The target was human tyrosine-protein phosphatase non-receptor type 20 (PTPN20).

Target sequence: IMQEFMALELKNLPGEFNSGNQPSNREKNRYRDILPYDSTRVPLGKSKDYINASYIRIVNCGEEYFYIATQGPLLSTIDDFWQMVLENNSNVIAMITREIEGGIIKCYHYWPISLKKPLELKHFRVFLENYQILQYFIIRMFQVVEKSTGTSHSVKQLQFTKWPDHGTPASADSFIKYIRYARKSHLTGPMVVHCSAGIGRTGVFLCVDVVFCAIVKNCSFNIMDIVAQMREQRSGMVQTKEQYHFCYDIVLEV

Starting nanobody, numbered sequentially along the chain: QVQLVETGGGLVQPGGSLRLSCTASGFTFSSYRMNWVRQAPGKGLEWLSGISSSGGSTDYEDSVKGRFTISRDNAKNTLYLQMNSLQPDDTAVYFCAKEGSWTLDSYPDYFDSWGQGTQVTVSS

Co-folded model of the target and the binder:
Amino acid sequence: IMQEFMALELKNLPGEFNSGNQPSNREKNRYRDILPYDSTRVPLGKSKDYINASYIRIVNCGEEYFYIATQGPLLSTIDDFWQMVLENNSNVIAMITREIEGGIIKCYHYWPISLKKPLELKHFRVFLENYQILQYFIIRMFQVVEKSTGTSHSVKQLQFTKWPDHGTPASADSFIKYIRYARKSHLTGPMVVHCSAGIGRTGVFLCVDVVFCAIVKNCSFNIMDIVAQMREQRSGMVQTKEQYHFCYDIVLEV
Amino acid sequence: QVQLVETGGGLVQPGGSLRLSCTASGFTFSSYRMNWVRQAPGKGLEWLSGISSSGGSTDYEDSVKGRFTISRDNAKNTLYLQMNSLQPDDTAVYFCAKEGSWTLDSYPDYFDSWGQGTQVTVSS
Repeated sequence: IMQEFMALELKNLPGEFNSGNQPSNREKNRYRDILPYDSTRVPLGKSKDYINASYIRIVNCGEEYFYIATQGPLLSTIDDFWQMVLENNSNVIAMITREIEGGIIKCYHYWPISLKKPLELKHFRVFLENYQILQYFIIRMFQVVEKSTGTSHSVKQLQFTKWPDHGTPASADSFIKYIRYARKSHLTGPMVVHCSAGIGRTGVFLCVDVVFCAIVKNCSFNIMDIVAQMREQRSGMVQTKEQYHFCYDIVLEV
Repeated sequence: QVQLVETGGGLVQPGGSLRLSCTASGFTFSSYRMNWVRQAPGKGLEWLSGISSSGGSTDYEDSVKGRFTISRDNAKNTLYLQMNSLQPDDTAVYFCAKEGSWTLDSYPDYFDSWGQGTQVTVSS
């Protein structure tokens, strides 16, 4: 396991970060050093505007699994985030962070606070239609309305609330149930998955989701290959050796 | 057919106590983890507490820890919630919820059954 992670870390991947490094886009990045590749970044609208987000396509046993891996939205990028969700017809957002962890802001509260008042954005209105606070995660049902057309889209957000401030969860069971529920909830478009930076916990989610899908279909899988595929499409996916080991730990519990 | 029937709700003053009961039928009660959830007026569902199939392990949401006690009697197919030090914010409909069975190729809702609920009102 450790040798696999070190081999992934030593691999030089070709790719450019020109869009994320443009001066006009630097304020749109939560972390200056965590950027999408130009070739796989998610464009916004016809002008292909910038958001810190990457398309991820993982192939295993002839099946393709499609995701958007992204950072936790900033106050200044909330409109862009919802535009991305709508334009890609995504119906699931997996959020693998609390808004504040250890006194540090990890993600802005980009959704409406209450059932009473929608979130008013420049081009969109987001309604919280229902929520359920569960032991390990929160389910939020949104209706997102584009103001100019009146077109609406249903989005389910699943916020995992039990990732510890340091390391990985001691019990894999809660995270397994979270991932399976997210997969069950998926209907359209790529799953949008984010944590704070969109590479660590997000990478674990994507890896484990693919592995569980393979197990259900009695297909083979290779965690190193899955992580290698992700890293070709967003730099640094599965950020630490502890997170990489956790991918194996979760699979062994199944 | 799975049935869960909650009783024991009512009107109580702040600081008061209530004991809720949930009678289960249509499944092997002793084989499943059971939960209490609530829904306050104009709010979403909130998980409060869970108890293992044997009753040996319990968990609580932080805001009710120390005030609420979950228990079960597997011989009577009954789940209980003892609620002490009730506050106006505890006003809600309280539901008994059966946790779903998990397999990798079965993707249940988090709770696969619950009752119609019992109203708890805390006011002076």

All structures and changes in binding described here were predicted by computation, and none was measured.

The first variant, with arginine in place of Leu45, leucine in place of Gln82 and serine in place of Pro88 in the binder's framework, was predicted to be beneficial. Arg45 kept the main-chain hydrogen bonds to target strand residues Tyr131 and Ile133 but lost leucine's packing against target Gln132. Positions 82 and 88 had no lasting contact, while binder Tyr107 newly leaned on target Tyr181. The contacts did not single out a cause, and all three substitutions were carried forward.

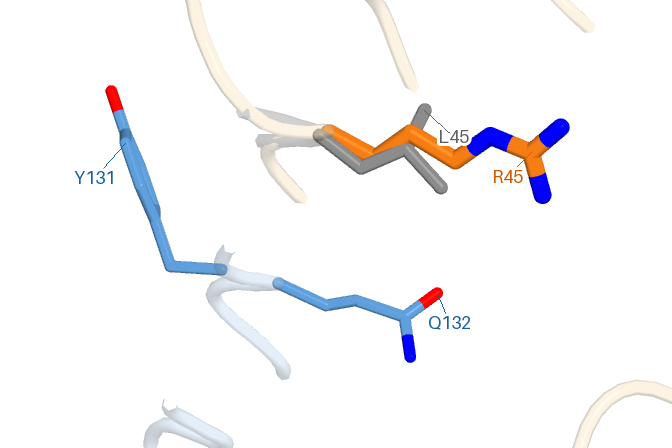
Arginine (orange) in place of Leu45 (gray), with target Tyr131 and Gln132 (blue). Here and below, any dashes link polar atoms that lie close in one sampled model; the discussion ignores those that don't recur across predictions.

In CDR3, phenylalanine in place of Leu104, aspartate in place of Pro108 and leucine in place of Asp109 gave a variant inferior by the score to the best design so far. Phe104 retained leucine's contacts with target Arg180, Phe212, Ile215 and Val254 and added Val216. Positions 108 and 109, previously without steady contact, now grazed target Tyr181, and Asp108 also brushed target Lys184. The added contacts did not explain the setback. An awkwardly fitting ring or the loss of proline's rigidity may have contributed, and the set was dropped.

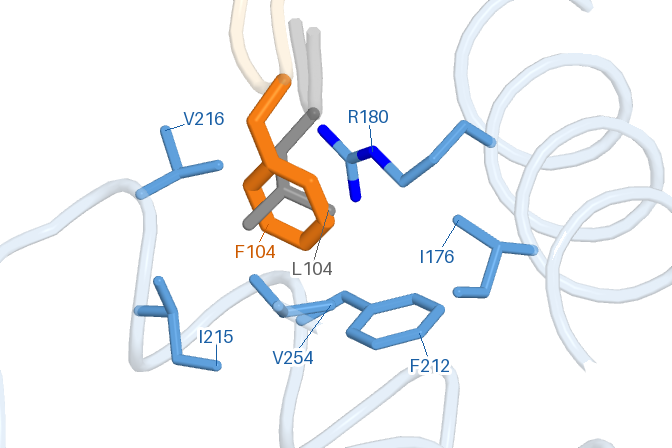
Phenylalanine in place of Leu104, with target Arg180, Phe212, Ile215, Val216 and Val254.

Glutamate in place of framework Lys43 was predicted to be slightly beneficial. The lysine had only skimmed target Leu115 and Tyr131, whereas glutamate formed a hydrogen bond to Tyr131. A carboxylate is a good acceptor for a tyrosine hydroxyl, which plausibly accounted for the small gain. Glu43 was kept.

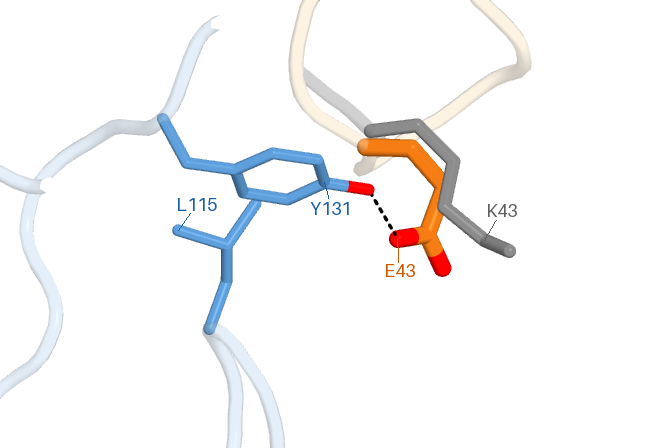
Glutamate in place of Lys43, with target Leu115 and Tyr131.

Serine in place of Asn35 in CDR1, together with leucine in place of Tyr107 in CDR3, was predicted to be neutral. Position 35 stayed off the target. Tyr107 had rested on target Lys184, while leucine packed against target Arg180 and Tyr181 and made a backbone hydrogen bond to Lys184. Meanwhile, binder Glu99 lost its salt bridge to target Lys177. Gains and losses may have cancelled, and neither substitution was retained.

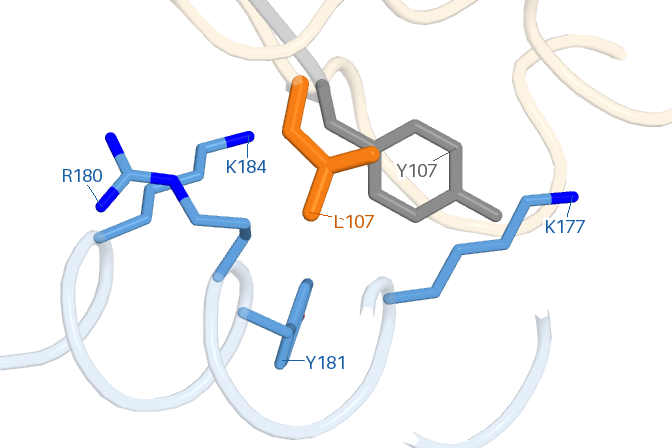
Leucine in place of Tyr107, with target Lys177, Arg180, Tyr181 and Lys184.

With glutamine in place of framework Val5, the design was neither superior nor inferior by the score. Neither side chain engaged the target. Binder Arg45 gained a hydrogen bond and packing with target Gln132, to no evident advantage, so Val5 stayed.

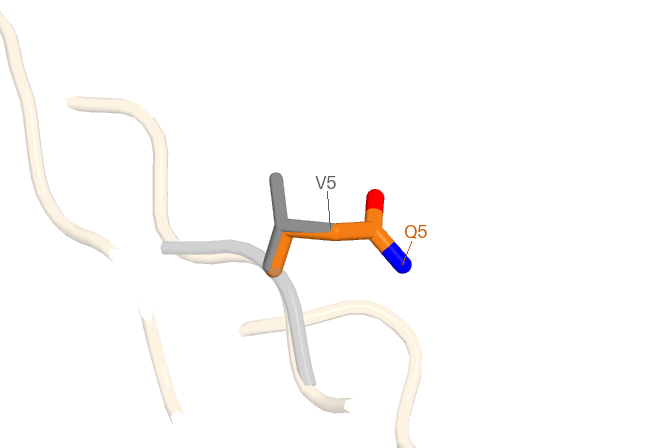
Glutamine in place of Val5, with no target residue close enough to draw.

Valine in place of Leu104 in CDR3 was predicted to be deleterious. Leucine had lain against target Arg180 and a hydrophobic patch formed by Phe212, Ile215, Val216 and Val254. Valine preserved the backbone hydrogen bond to Arg180 but packed only against Val254, suggesting that it was too short to cover the patch. Binder Asp59 also lost its hydrogen bond to target Gln135, and binder Asp105 its contact with Val216. A new backbone hydrogen bond from binder Thr103 to Arg180 apparently could not compensate, and Leu104 remained.

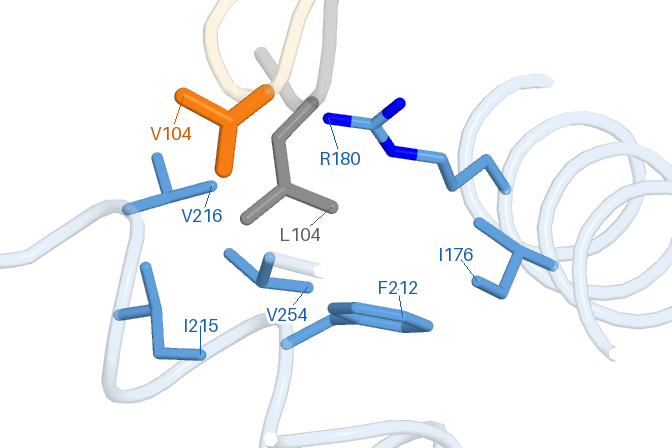
Valine in place of Leu104, with target Arg180, Phe212, Ile215, Val216 and Val254.

A framework variant with serine in place of Thr7 and alanine in place of Ser71 was predicted to be neutral. Both sites lay outside the interface. Elsewhere, binder Trp102 settled against target Arg180, and binder Tyr107 hydrogen-bonded to the target backbone at Arg180 and Tyr181, while binder Asp105 left target Val216. The variant was set aside.

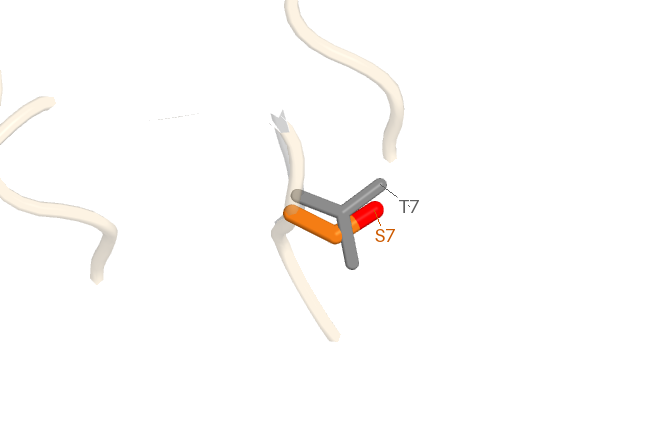
Serine in place of Thr7, with no target residue near enough to show.

Glutamine in place of Val5, valine in place of Ala75, tyrosine in place of Phe95 and isoleucine in place of Tyr107 left the design level by the score. The three framework positions made no stable contact. In CDR3, Ile107 kept tyrosine's packing against target Lys184, added a backbone hydrogen bond to it, and reached target Arg180 and Tyr181. This helix seemed to accept an aliphatic side chain as readily as an aromatic one, but the best design so far was unchanged.

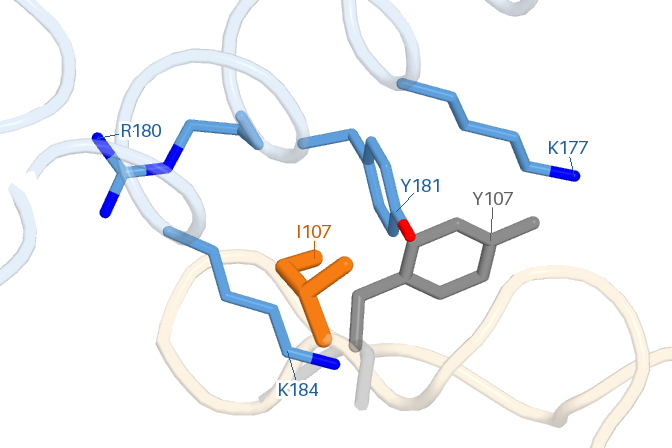
Isoleucine in place of Tyr107, with target Lys177, Arg180, Tyr181 and Lys184.

Alanine in place of framework Ser71, with tyrosine in place of Asp105 and leucine in place of Tyr107 in CDR3, was superior by the score. Position 71 remained out of contact. Tyr105 lay against target Val216, as aspartate had. Leu107 extended its position's packing from target Lys184 to Arg180 and Tyr181, and added a backbone hydrogen bond to Lys184. Since Ala71 and Leu107 had each appeared in neutral variants, removing a charge beside hydrophobic Val216 was a plausible contribution, though it was not tested alone. All three substitutions entered the best design so far.

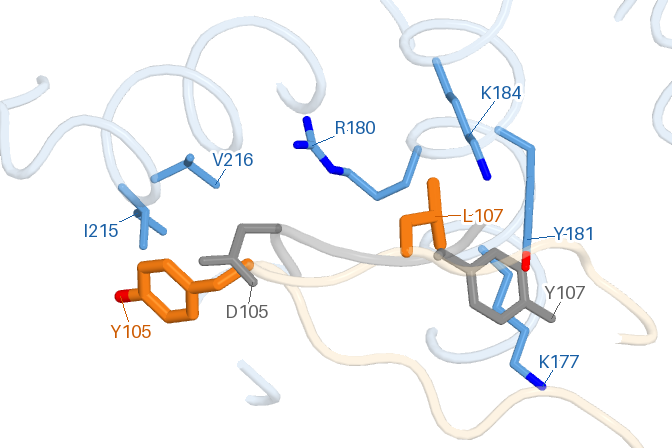
Leucine in place of Tyr107 and tyrosine in place of Asp105, with target Arg180, Tyr181, Lys184 and Val216.

Valine in place of the new Tyr105 was predicted to be neutral. The smaller residue made only glancing contact with target Val216, and binder Tyr110 gained packing against target Lys177. The aromatic ring therefore seemed dispensable, consistent with an uncharged side chain mattering more here than a large one. Tyr105 was left in place.

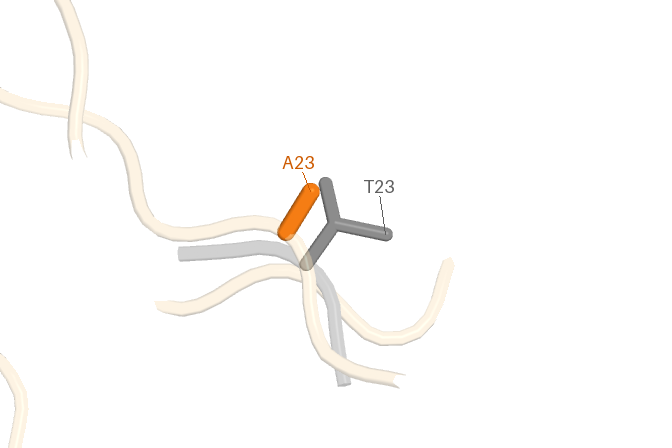
No target residue is close enough to draw around alanine in place of Thr23.



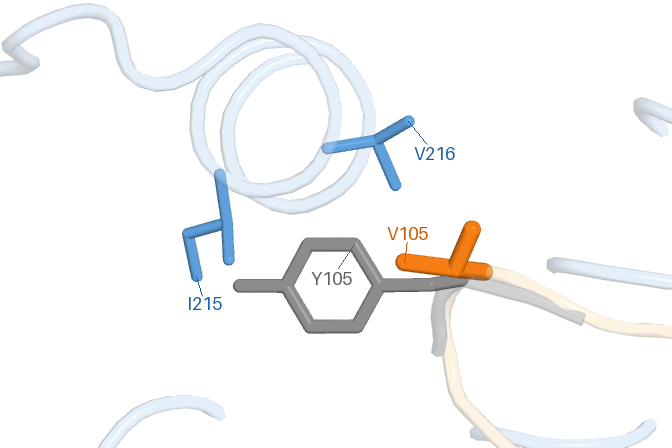
Valine in place of Tyr105, with target Ile215 and Val216.

A variant tried just before that valine, from the same best design so far, had alanine in place of Thr23, alanine in place of Glu61 and valine in place of Ala75, and was also predicted to be neutral. None of these framework positions held a contact before or after. Binder Tyr110 met target Lys177, while binder Asp109 lost its salt bridge to target Lys184. Nothing was carried forward.

Valine in place of Ala75 and lysine in place of Gln87 in the framework, with arginine in place of Ser101 in CDR3, made no appreciable difference by the score. None engaged the target, so the added positive charges found no steady partner there. Binder Tyr110 again gained contact with target Lys177, and the variant was not kept.

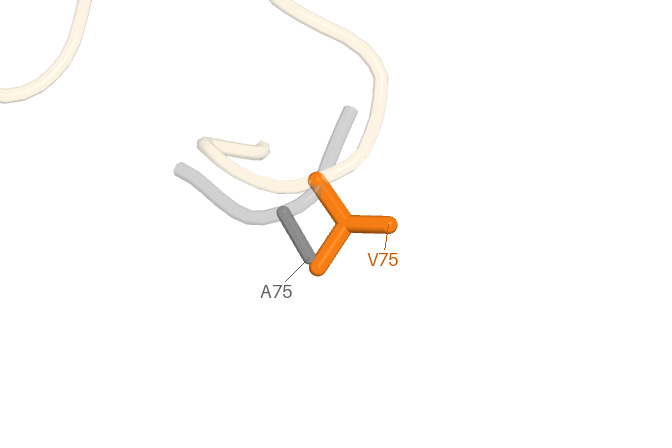
Valine in place of Ala75, with no target residue within drawing range.

Pairing valine in place of Ala75 with tyrosine in place of Phe95 was predicted to be neutral. Both framework sites stayed clear of the target. The contact between binder Tyr110 and target Lys177 appeared, and the salt bridge between binder Asp109 and target Lys184 disappeared. The best design so far stood.

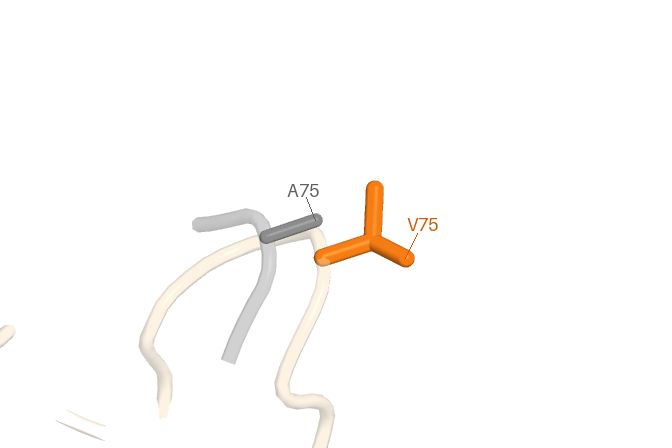
Valine in place of Ala75, with no target residue close enough to appear.

Alanine in place of Thr23 and lysine in place of Gln87 in the framework, plus alanine in place of Gly100 in CDR3, gave a comparable design by the score. None of these positions had a lasting contact. Binder Tyr110 once more reached target Lys177 as binder Asp109 parted from target Lys184, and the substitutions were not adopted.

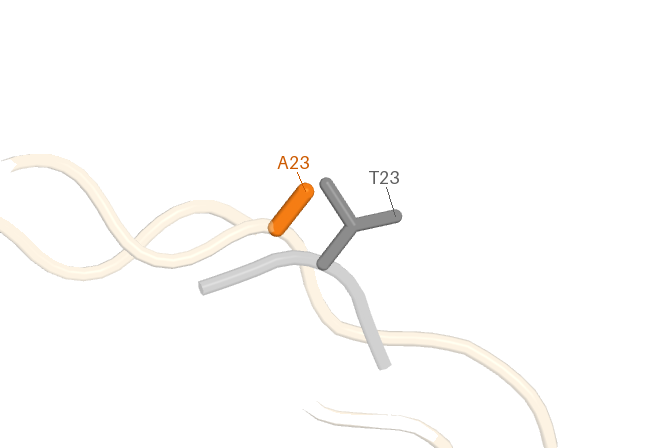
Alanine in place of Thr23, with no target residue nearby to show.

The best design overall carried Glu43, Arg45, Ala71, Leu82, Ser88, Tyr105 and Leu107. It was far superior to the starting nanobody by the score, and its interface was predicted with confidence.

Final sequence: QVQLVETGGGLVQPGGSLRLSCTASGFTFSSYRMNWVRQAPGEGREWLSGISSSGGSTDYEDSVKGRFTIARDNAKNTLYLLMNSLQSDDTAVYFCAKEGSWTLYSLPDYFDSWGQGTQVTVSS

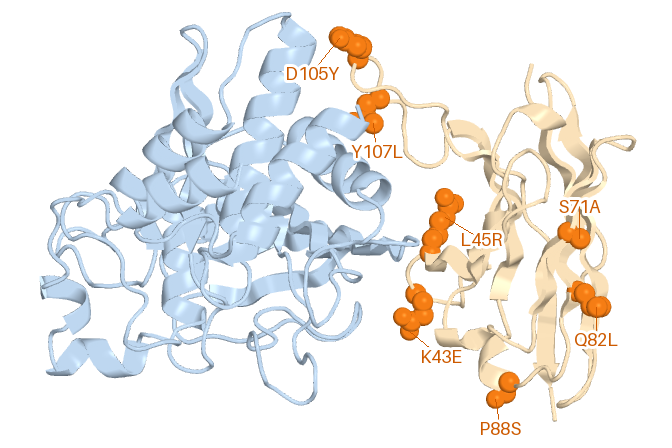
The final complex, with the target in pale blue, the binder in pale orange and side chains that differ from the start as orange spheres.

The predictions favored a binder that held a target strand with its framework and the target's helices with CDR3. Binder Gly44, Arg45 and Trp47 used their backbones to hydrogen-bond along target Tyr131 and Ile133, and an acceptor, glutamate, was slightly preferred to lysine at position 43. Binder Arg33 hydrogen-bonded to target Gln135, while the binder's aromatic Trp47, Tyr110 and Phe111 covered target Leu134.

In CDR3, the favored arrangement placed acidic Glu99 and bulky Trp102 against target Lys177, and leucine at 104 across target Phe212, Ile215 and Val254. Uncharged tyrosine or valine suited position 105 beside target Val216. Leucine at 107 fitted along target Arg180, Tyr181 and Lys184, although tyrosine and isoleucine also appeared tolerated. The predictions argued against shortening Leu104 to valine, and against combining phenylalanine there with aspartate at 108 and leucine at 109. Variants that changed only positions outside the interface offered no predicted gain.